Scientist: The target is RsmD, a 16S rRNA guanine methyltransferase from Alicyclobacillus, and the site is a mostly helical patch on its surface.

The target sequence is MRVIAGKWKGHSLQAPKGRDTRPTTDRVKESMFNLLPHQLEGDIVVDLFAGSGALGIEALSRGAKRAVFVDADRRAFNVVRENLTKLDALAQATVWSLDWRRAVAKLSAEVPDVDWVFLDPPYDKALWEPVAMALAEHVQIHGGIVCETPKHHTLPPDMGGFVQVKYKVYGDIAVSVYQPQN

The starting nanobody, numbered sequentially rather than by an antibody scheme, is EVQLVESGGGVVQPGGSLRLSCAASGFTLSETMKYWYRQAAGIERELIASISDDGLTNYVDSVKGRFTISRDNSENTMYLQMNSLRAEDTGLYYCTALLVGPPSDLGGLTRYWGQGTLVTVSS

Here is the predicted structure of the unmutated complex.
Amino acid sequence: MRVIAGKWKGHSLQAPKGRDTRPTTDRVKESMFNLLPHQLEGDIVVDLFAGSGALGIEALSRGAKRAVFVDADRRAFNVVRENLTKLDALAQATVWSLDWRRAVAKLSAEVPDVDWVFLDPPYDKALWEPVAMALAEHVQIHGGIVCETPKHHTLPPDMGGFVQVKYKVYGDIAVSVYQPQN
Amino acid sequence: EVQLVESGGGVVQPGGSLRLSCAASGFTLSETMKYWYRQAAGIERELIASISDDGLTNYVDSVKGRFTISRDNSENTMYLQMNSLRAEDTGLYYCTALLVGPPSDLGGLTRYWGQGTLVTVSS
């Protein structure tokens, strides 16, 4: 897996070992960022189920000011820090090894303004709706929420006041973009 | 039972100071994200200050430099020191805490509120 665009274009990223993940491709990641309505310059982003940190790192590479990376798995936490260290990017990052509920509470207290949240949770737990509802209630999100789901998993058109504005299928994966209503 | 009890509100002249306290019972305050909200007449409650479980503080611009949130973990209490008070600071002040619910509750987070303490800034 590689950084697709921006200042770290072409750099390889390590992935956590011993996992049964779908092979998130460079194509899916590129498509997720192509669905965003504006450039990320100056934005604050959250990679809430970070894994390797590929999404948050891509956002930083494309000009995001700061990224918060969250993963409850200690191995993912370590991989995210290793990838950021290789890129000399630790100063632009905050990395938490926390359950998502604790992370949302901590965002509410420590990160008062967020532009984008990336949601790529473990598929078997169906966490998209509960997480989006908690984010909508407790975190000020100005841009939106980007969800990666299996293509057969239908998310509602509205999650906590975030309205689906983009939806696209890429093989067995779907990407949805939700934005706050004005 | 979870309780948050504010105290220290009162009447003060512009330029004056007050210190609000929030005593918690039924949970350990140091392990939570903690907040002060205020509500002026006819307006929705607004967040004004927060302190995380790690002690990191944040303030809205209208109070930054005048208000200080703090905690005393040994007393299970948090505080709001309010200096250089202005008429627009008048309102009902609430402390809140955000608690992670039991694993069976997939919604996961519950905000608990105190009863509020009234601050009136008047000449």
């Amino acid at each position: 897996m590689r950084v697709i665009a921006g200042k770290w274009k072409g750099h390889s990223l390590q992935a956590p070992k011993g996992r049964d993940t779908r092979p998130t491709t460079d194509r899916v990641k590129e498509s997720m960022f192509n669905l965003l309505p504006h450039q990320l310059e100056g934005d604050i982003v959250v990679d809430l189920f970070a894994g390797s940190g590929a999404l948050g790192i891509e956002a930083l590479s494309r000009g995001a000011k700061r990224a918060v990376f969250v993963d409850a798995d200690r191995r993912a936490f370590n991989v995210v820090r290793e990838n950021l260290t290789k890129l000399d990017a630790l100063a632009q990052a905050t990395v938490w090894s926390l359950d998502w509920r604790r992370a949302v509470a901590k965002l509410s207290a420590e990160v008062p303004d967020v532009d984008w949240v990336f949601l790529d949770p473990p598929y078997d737990k169906a966490l998209w709706e509960p997480v989006a509802m908690a984010l909508a209630e407790h975190v000020q999100i100005h841009g939106g929420i980007v969800c990666e789901t299996p293509k057969h998993h239908t998310l509602p058109p509205d999650m906590g006041g975030f309205v689906q504005v983009k939806y696209k299928v890429y093989g067995d994966i779907a990407v949805s973009v939700y934005q706050p209503q004005n | 039972e979870v309780q948050l009890v504010e105290s220290g509100g009162g009447v003060v002249q512009p330029g004056g100071s007050l210190r609000l306290s929030c005593a918690a019972s039924g949970f350990t305050l140091s392990e939570t994200m903690k907040y002060w909200y205020r509500q002026a007449a006819g307006i929705e409650r607004e967040l004004i200050a927060s302190i995380s479980d790690d002690g990191l503080t944040n303030y809205v611009d209208s109070v930054k430099g005048r208000f200080t949130i703090s905690r005393d973990n040994s007393e299970n209490t948090m505080y709001l020191q309010m200096n250089s008070l202005r008429a627009e600071d008048t309102g009902l002040y609430y402390c809140t805490a955000l608690l992670v619910g039991p694993p069976s509750d997939l919604g996961g987070l519950t905000r608990y509120w105190g009863q509020g303490t009234l601050v009136t800034v008047s000449s």

Colleague: All structures and outcomes here are predictions, with nothing measured. The site centres on the target helix spanning R101 to E110, where charged residues surround V104, A105 and A109, with P112 and H138 nearby.

Scientist: For the first step, would L109Y in the binder's CDR3 be preferred over the start?

Colleague: No, the start is predicted to bind far better. Its leucine rests against target R101, V104 and H138, whereas tyrosine yields no reliable pose. The ring may be too bulky there.

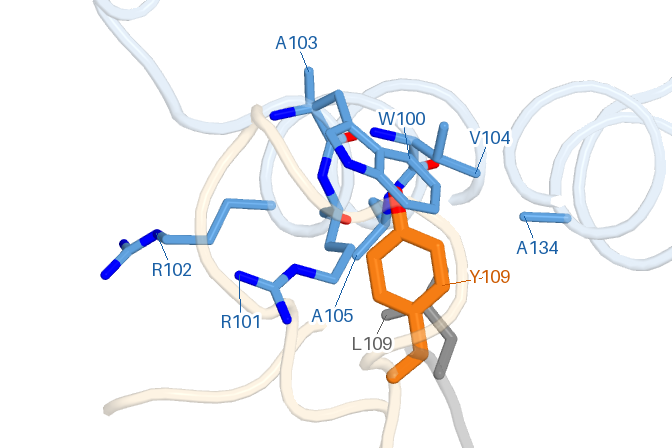
L109Y overlaid on the earlier pose near target R101, V104 and A105, with the old side chain gray, the new one orange and target residues blue. Here and below, any dashes link polar atoms that lie close in one sampled model; the text follows the consensus of the predictions, so the two can differ.

Scientist: Can I order G108L without worrying about losing binding?

Colleague: No, predicted binding drops sharply. This CDR3 glycine only grazes target R101, and with leucine the binder has no convincing placement. The loop may need glycine's flexibility or small size.

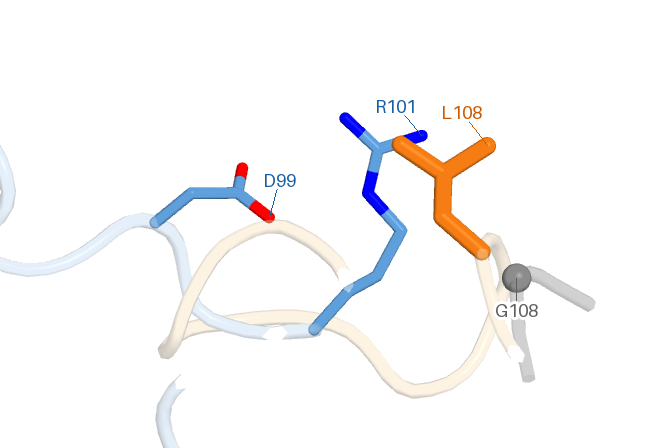
G108L overlaid on the earlier pose, beside target D99 and R101.

Scientist: What verdict would you give K34N?

Colleague: Favourable; predicted binding goes up, making this the best design so far. Neither lysine nor asparagine at this CDR1 position keeps a steady hold on the target, so contacts don't explain the gain.

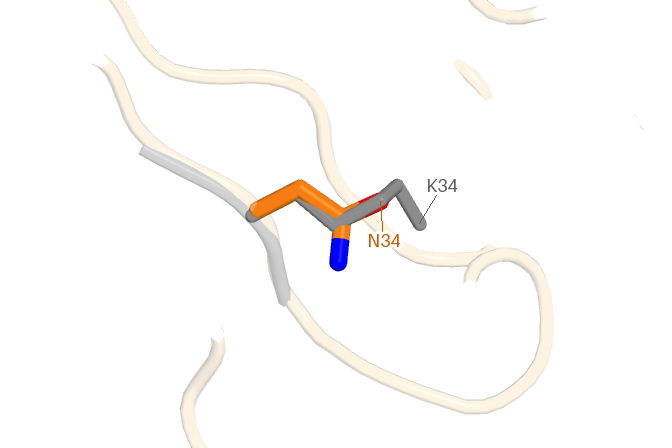
K34N, with no target residue close enough to draw.

Scientist: With K34N carried forward, will the target be bound less tightly after S52T?

Colleague: Yes, far less tightly in the model. The CDR2 serine lies against target E110 and hydrogen-bonds to it. Threonine keeps a hydroxyl but gives no dependable pose, perhaps because its extra methyl crowds that contact.

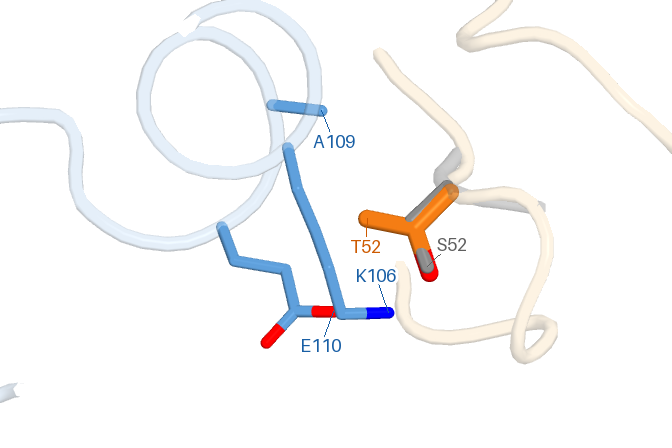
S52T with target K106, A109 and E110.

Scientist: Suppose I say L109T would impair recognition. True?

Colleague: True, the predicted impairment is large. In the best design so far, this leucine touches target V104 and H138; with threonine, no clear binding arrangement emerges. A shorter, polar side chain probably covers that patch poorly.

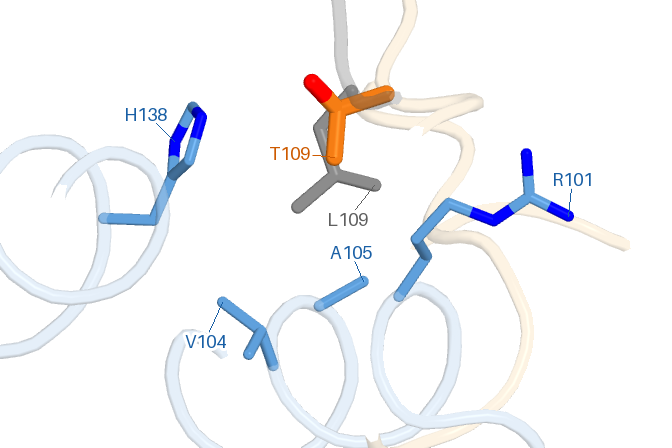
L109T overlaid on the earlier pose, near target V104, A105 and H138.

Scientist: Would you rate L109W positive, negative or null for affinity?

Colleague: Strongly negative, by prediction. Leucine's fit against target V104 and H138 gives way to an uncertain pose. Tryptophan is hydrophobic too, which suggests that size and shape matter here.

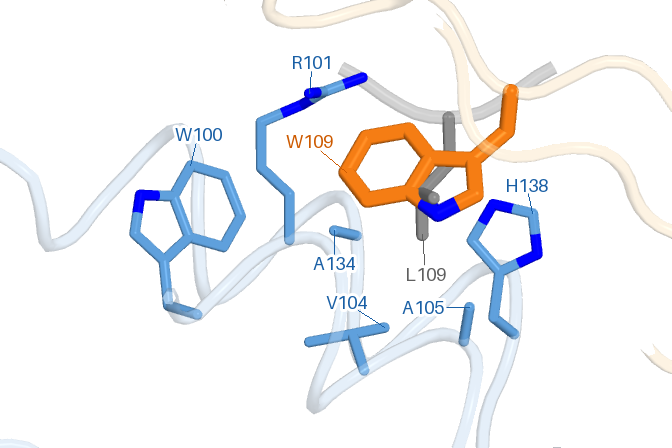
L109W amid target W100, V104, A134 and H138.

Scientist: Would L109I be preferred over the best design so far?

Colleague: No, leucine is expected to bind far better. Isoleucine still reaches target V104 and H138 and adds A105, but the binder shifts. Its Y35 trades a hydrogen bond to target S108 for one to E110, its S50 loses the bond to target A109's backbone, and its M33 leaves A109 and meets target R102. Branching closer to the backbone seems enough to disturb the wider interface.

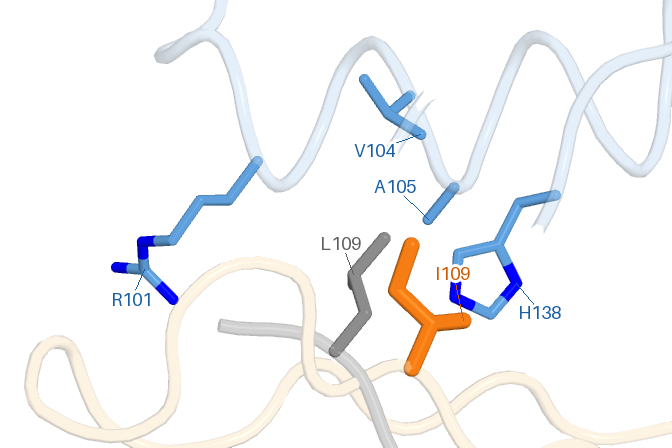
L109I with target R101, V104, A105 and H138.

Scientist: Could I order S52K and expect to keep binding?

Colleague: No, a steep drop is predicted. Lysine could in principle pair with target E110, serine's hydrogen-bond partner, yet the variant has no trustworthy pose. As with threonine, space may be the limit.

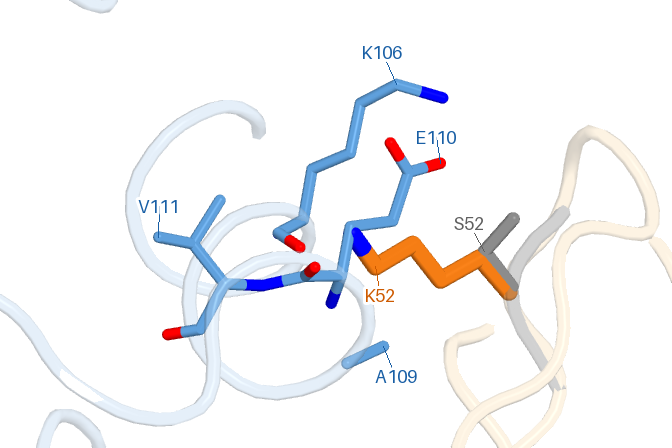
S52K overlaid on the earlier pose, near target K106, A109 and E110.

Scientist: What is your verdict on D54Q?

Colleague: Unfavourable; modelled binding goes down. The CDR2 aspartate forms a salt bridge with target K106, despite the like charge of E110 nearby. Neutral glutamine only brushes both, and binder D53 loses its bridge to target R102. Added packing of binder Y35 against target S108, and binder N58 against target P112, apparently cannot compensate.

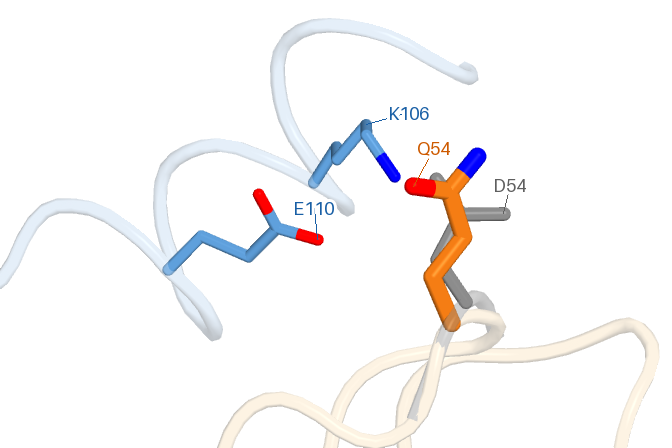
D54Q beside target K106 and E110.

Scientist: Will the target be held less tightly after L98H?

Colleague: Yes, less tightly, as computed. The CDR3 leucine sits against target A105 and H138. Histidine appears in a different pose, meeting target P157, V163, Q164 and V165 and hydrogen-bonding to Q164's backbone. A polar ring may suit the original patch less well.

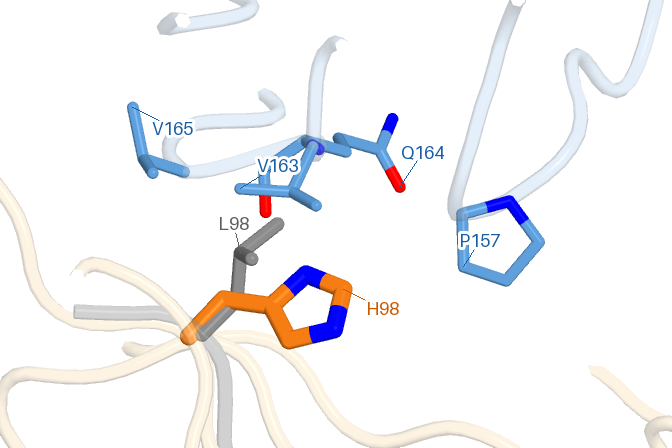
L98H with the old binder overlaid on the new pose, near target P157, V163, Q164 and V165.

Scientist: L56I would impair recognition. Is that true?

Colleague: Not true; predicted recognition improves, and L56I joins K34N in the best design so far. Both side chains lean on target E110 from CDR2, while binder N58 picks up contact with target P112. Isoleucine may seat the loop more snugly.

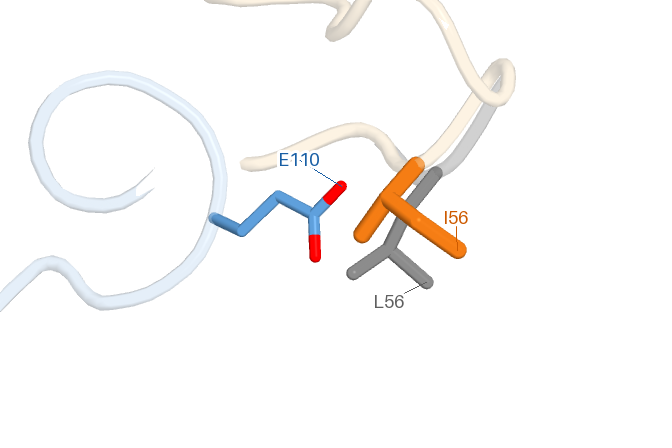
L56I beside target E110.

Scientist: On that background, is D54E positive, negative or null for affinity?

Colleague: Null, most likely; the prediction is about the same, so aspartate stays. Glutamate keeps both the salt bridge to target K106 and the proximity to E110. Charge seems to matter more than length here.

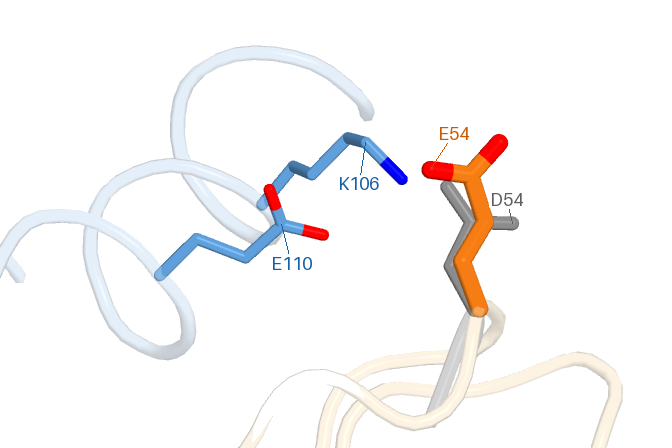
D54E with target K106 and E110.

Scientist: Would the M33L substitution be preferred for engaging the target?

Colleague: No, the best design so far is predicted to bind far better. Its CDR1 methionine lies across target A105, K106 and A109; leucine keeps the alanines but misses K106. Methionine's longer, flexible chain may follow the helix better.

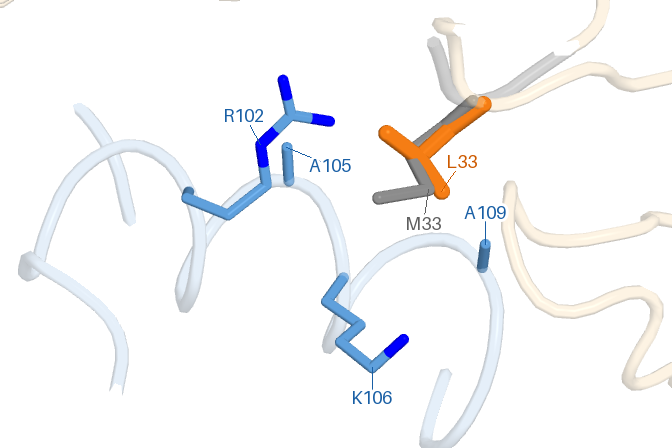
M33L near target R102, A105, K106 and A109.

Scientist: With L56I in place, can I order D54Q without losing binding?

Colleague: No, binding is again expected to drop. The salt bridge to target K106 gives way to glancing contact with K106 and E110, supporting the idea that the negative charge helps.

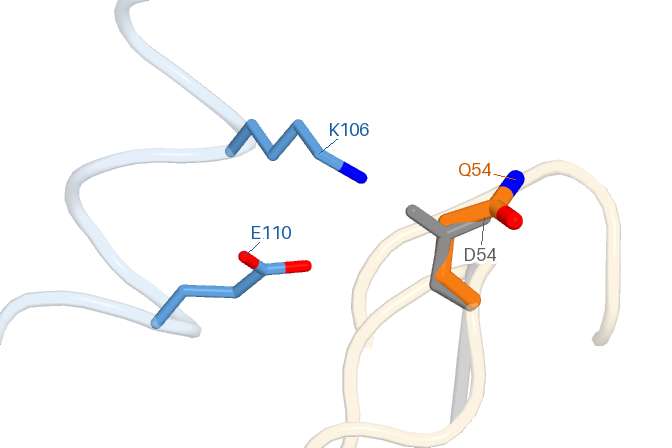
D54Q alongside target K106 and E110.

Scientist: And your verdict on N58G?

Colleague: Very unfavourable; computed binding falls a long way. This CDR2 asparagine hydrogen-bonds to the target backbone at A109 and E110 and touches P112. Glycine has no side chain to do that, which may be why no credible pose emerges.

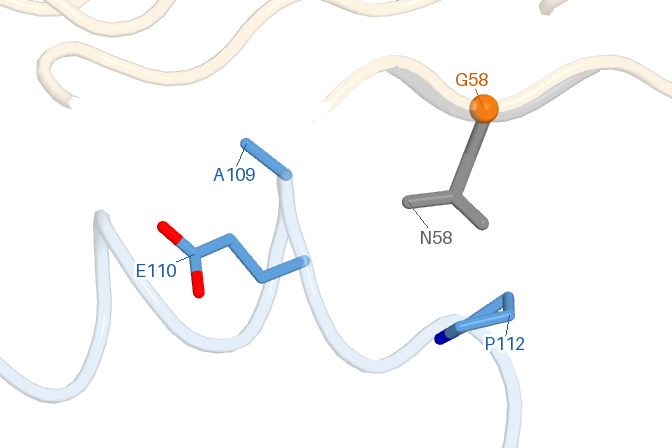
N58G overlaid on the earlier pose, near target A109, E110 and P112.

Scientist: Which design is best overall?

Colleague: The one carrying K34N and L56I. It is predicted to bind far better than the start, with moderate confidence in its interface.

Its sequence is EVQLVESGGGVVQPGGSLRLSCAASGFTLSETMNYWYRQAAGIERELIASISDDGITNYVDSVKGRFTISRDNSENTMYLQMNSLRAEDTGLYYCTALLVGPPSDLGGLTRYWGQGTLVTVSS

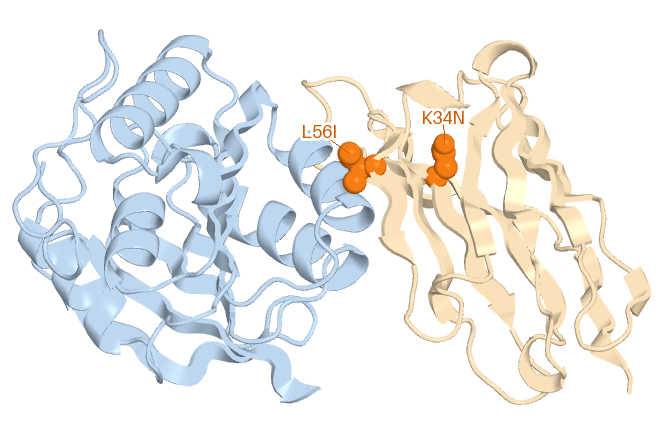
The whole final complex, with the target pale blue, the binder pale orange and the K34N and L56I side chains as orange spheres.

Scientist: So what does this target want from a binder?

Colleague: The predictions favour closely fitted hydrophobic side chains: binder M33 along the helix, L98 against target A105 and H138, and L109 against target V104 and H138. Binder Y35 and S50, neither varied here, supply hydrogen bonds to target S108 and A109, and binder N58 grips the target backbone. Beside target E110, the binder does best with a small S52 and a branched I56. Acidic binder residues 53 and 54 meet target K106, with D53 also reaching target R102. Binder N34 is favoured over lysine without steady contact.

They argue against enlarging binder S52 or G108, removing the charge at 54 or the side chain at 58, and putting histidine at 98. Binder position 109 is predicted to tolerate none of the replacements tried, and even conservative substitutions such as L109I and M33L look costly.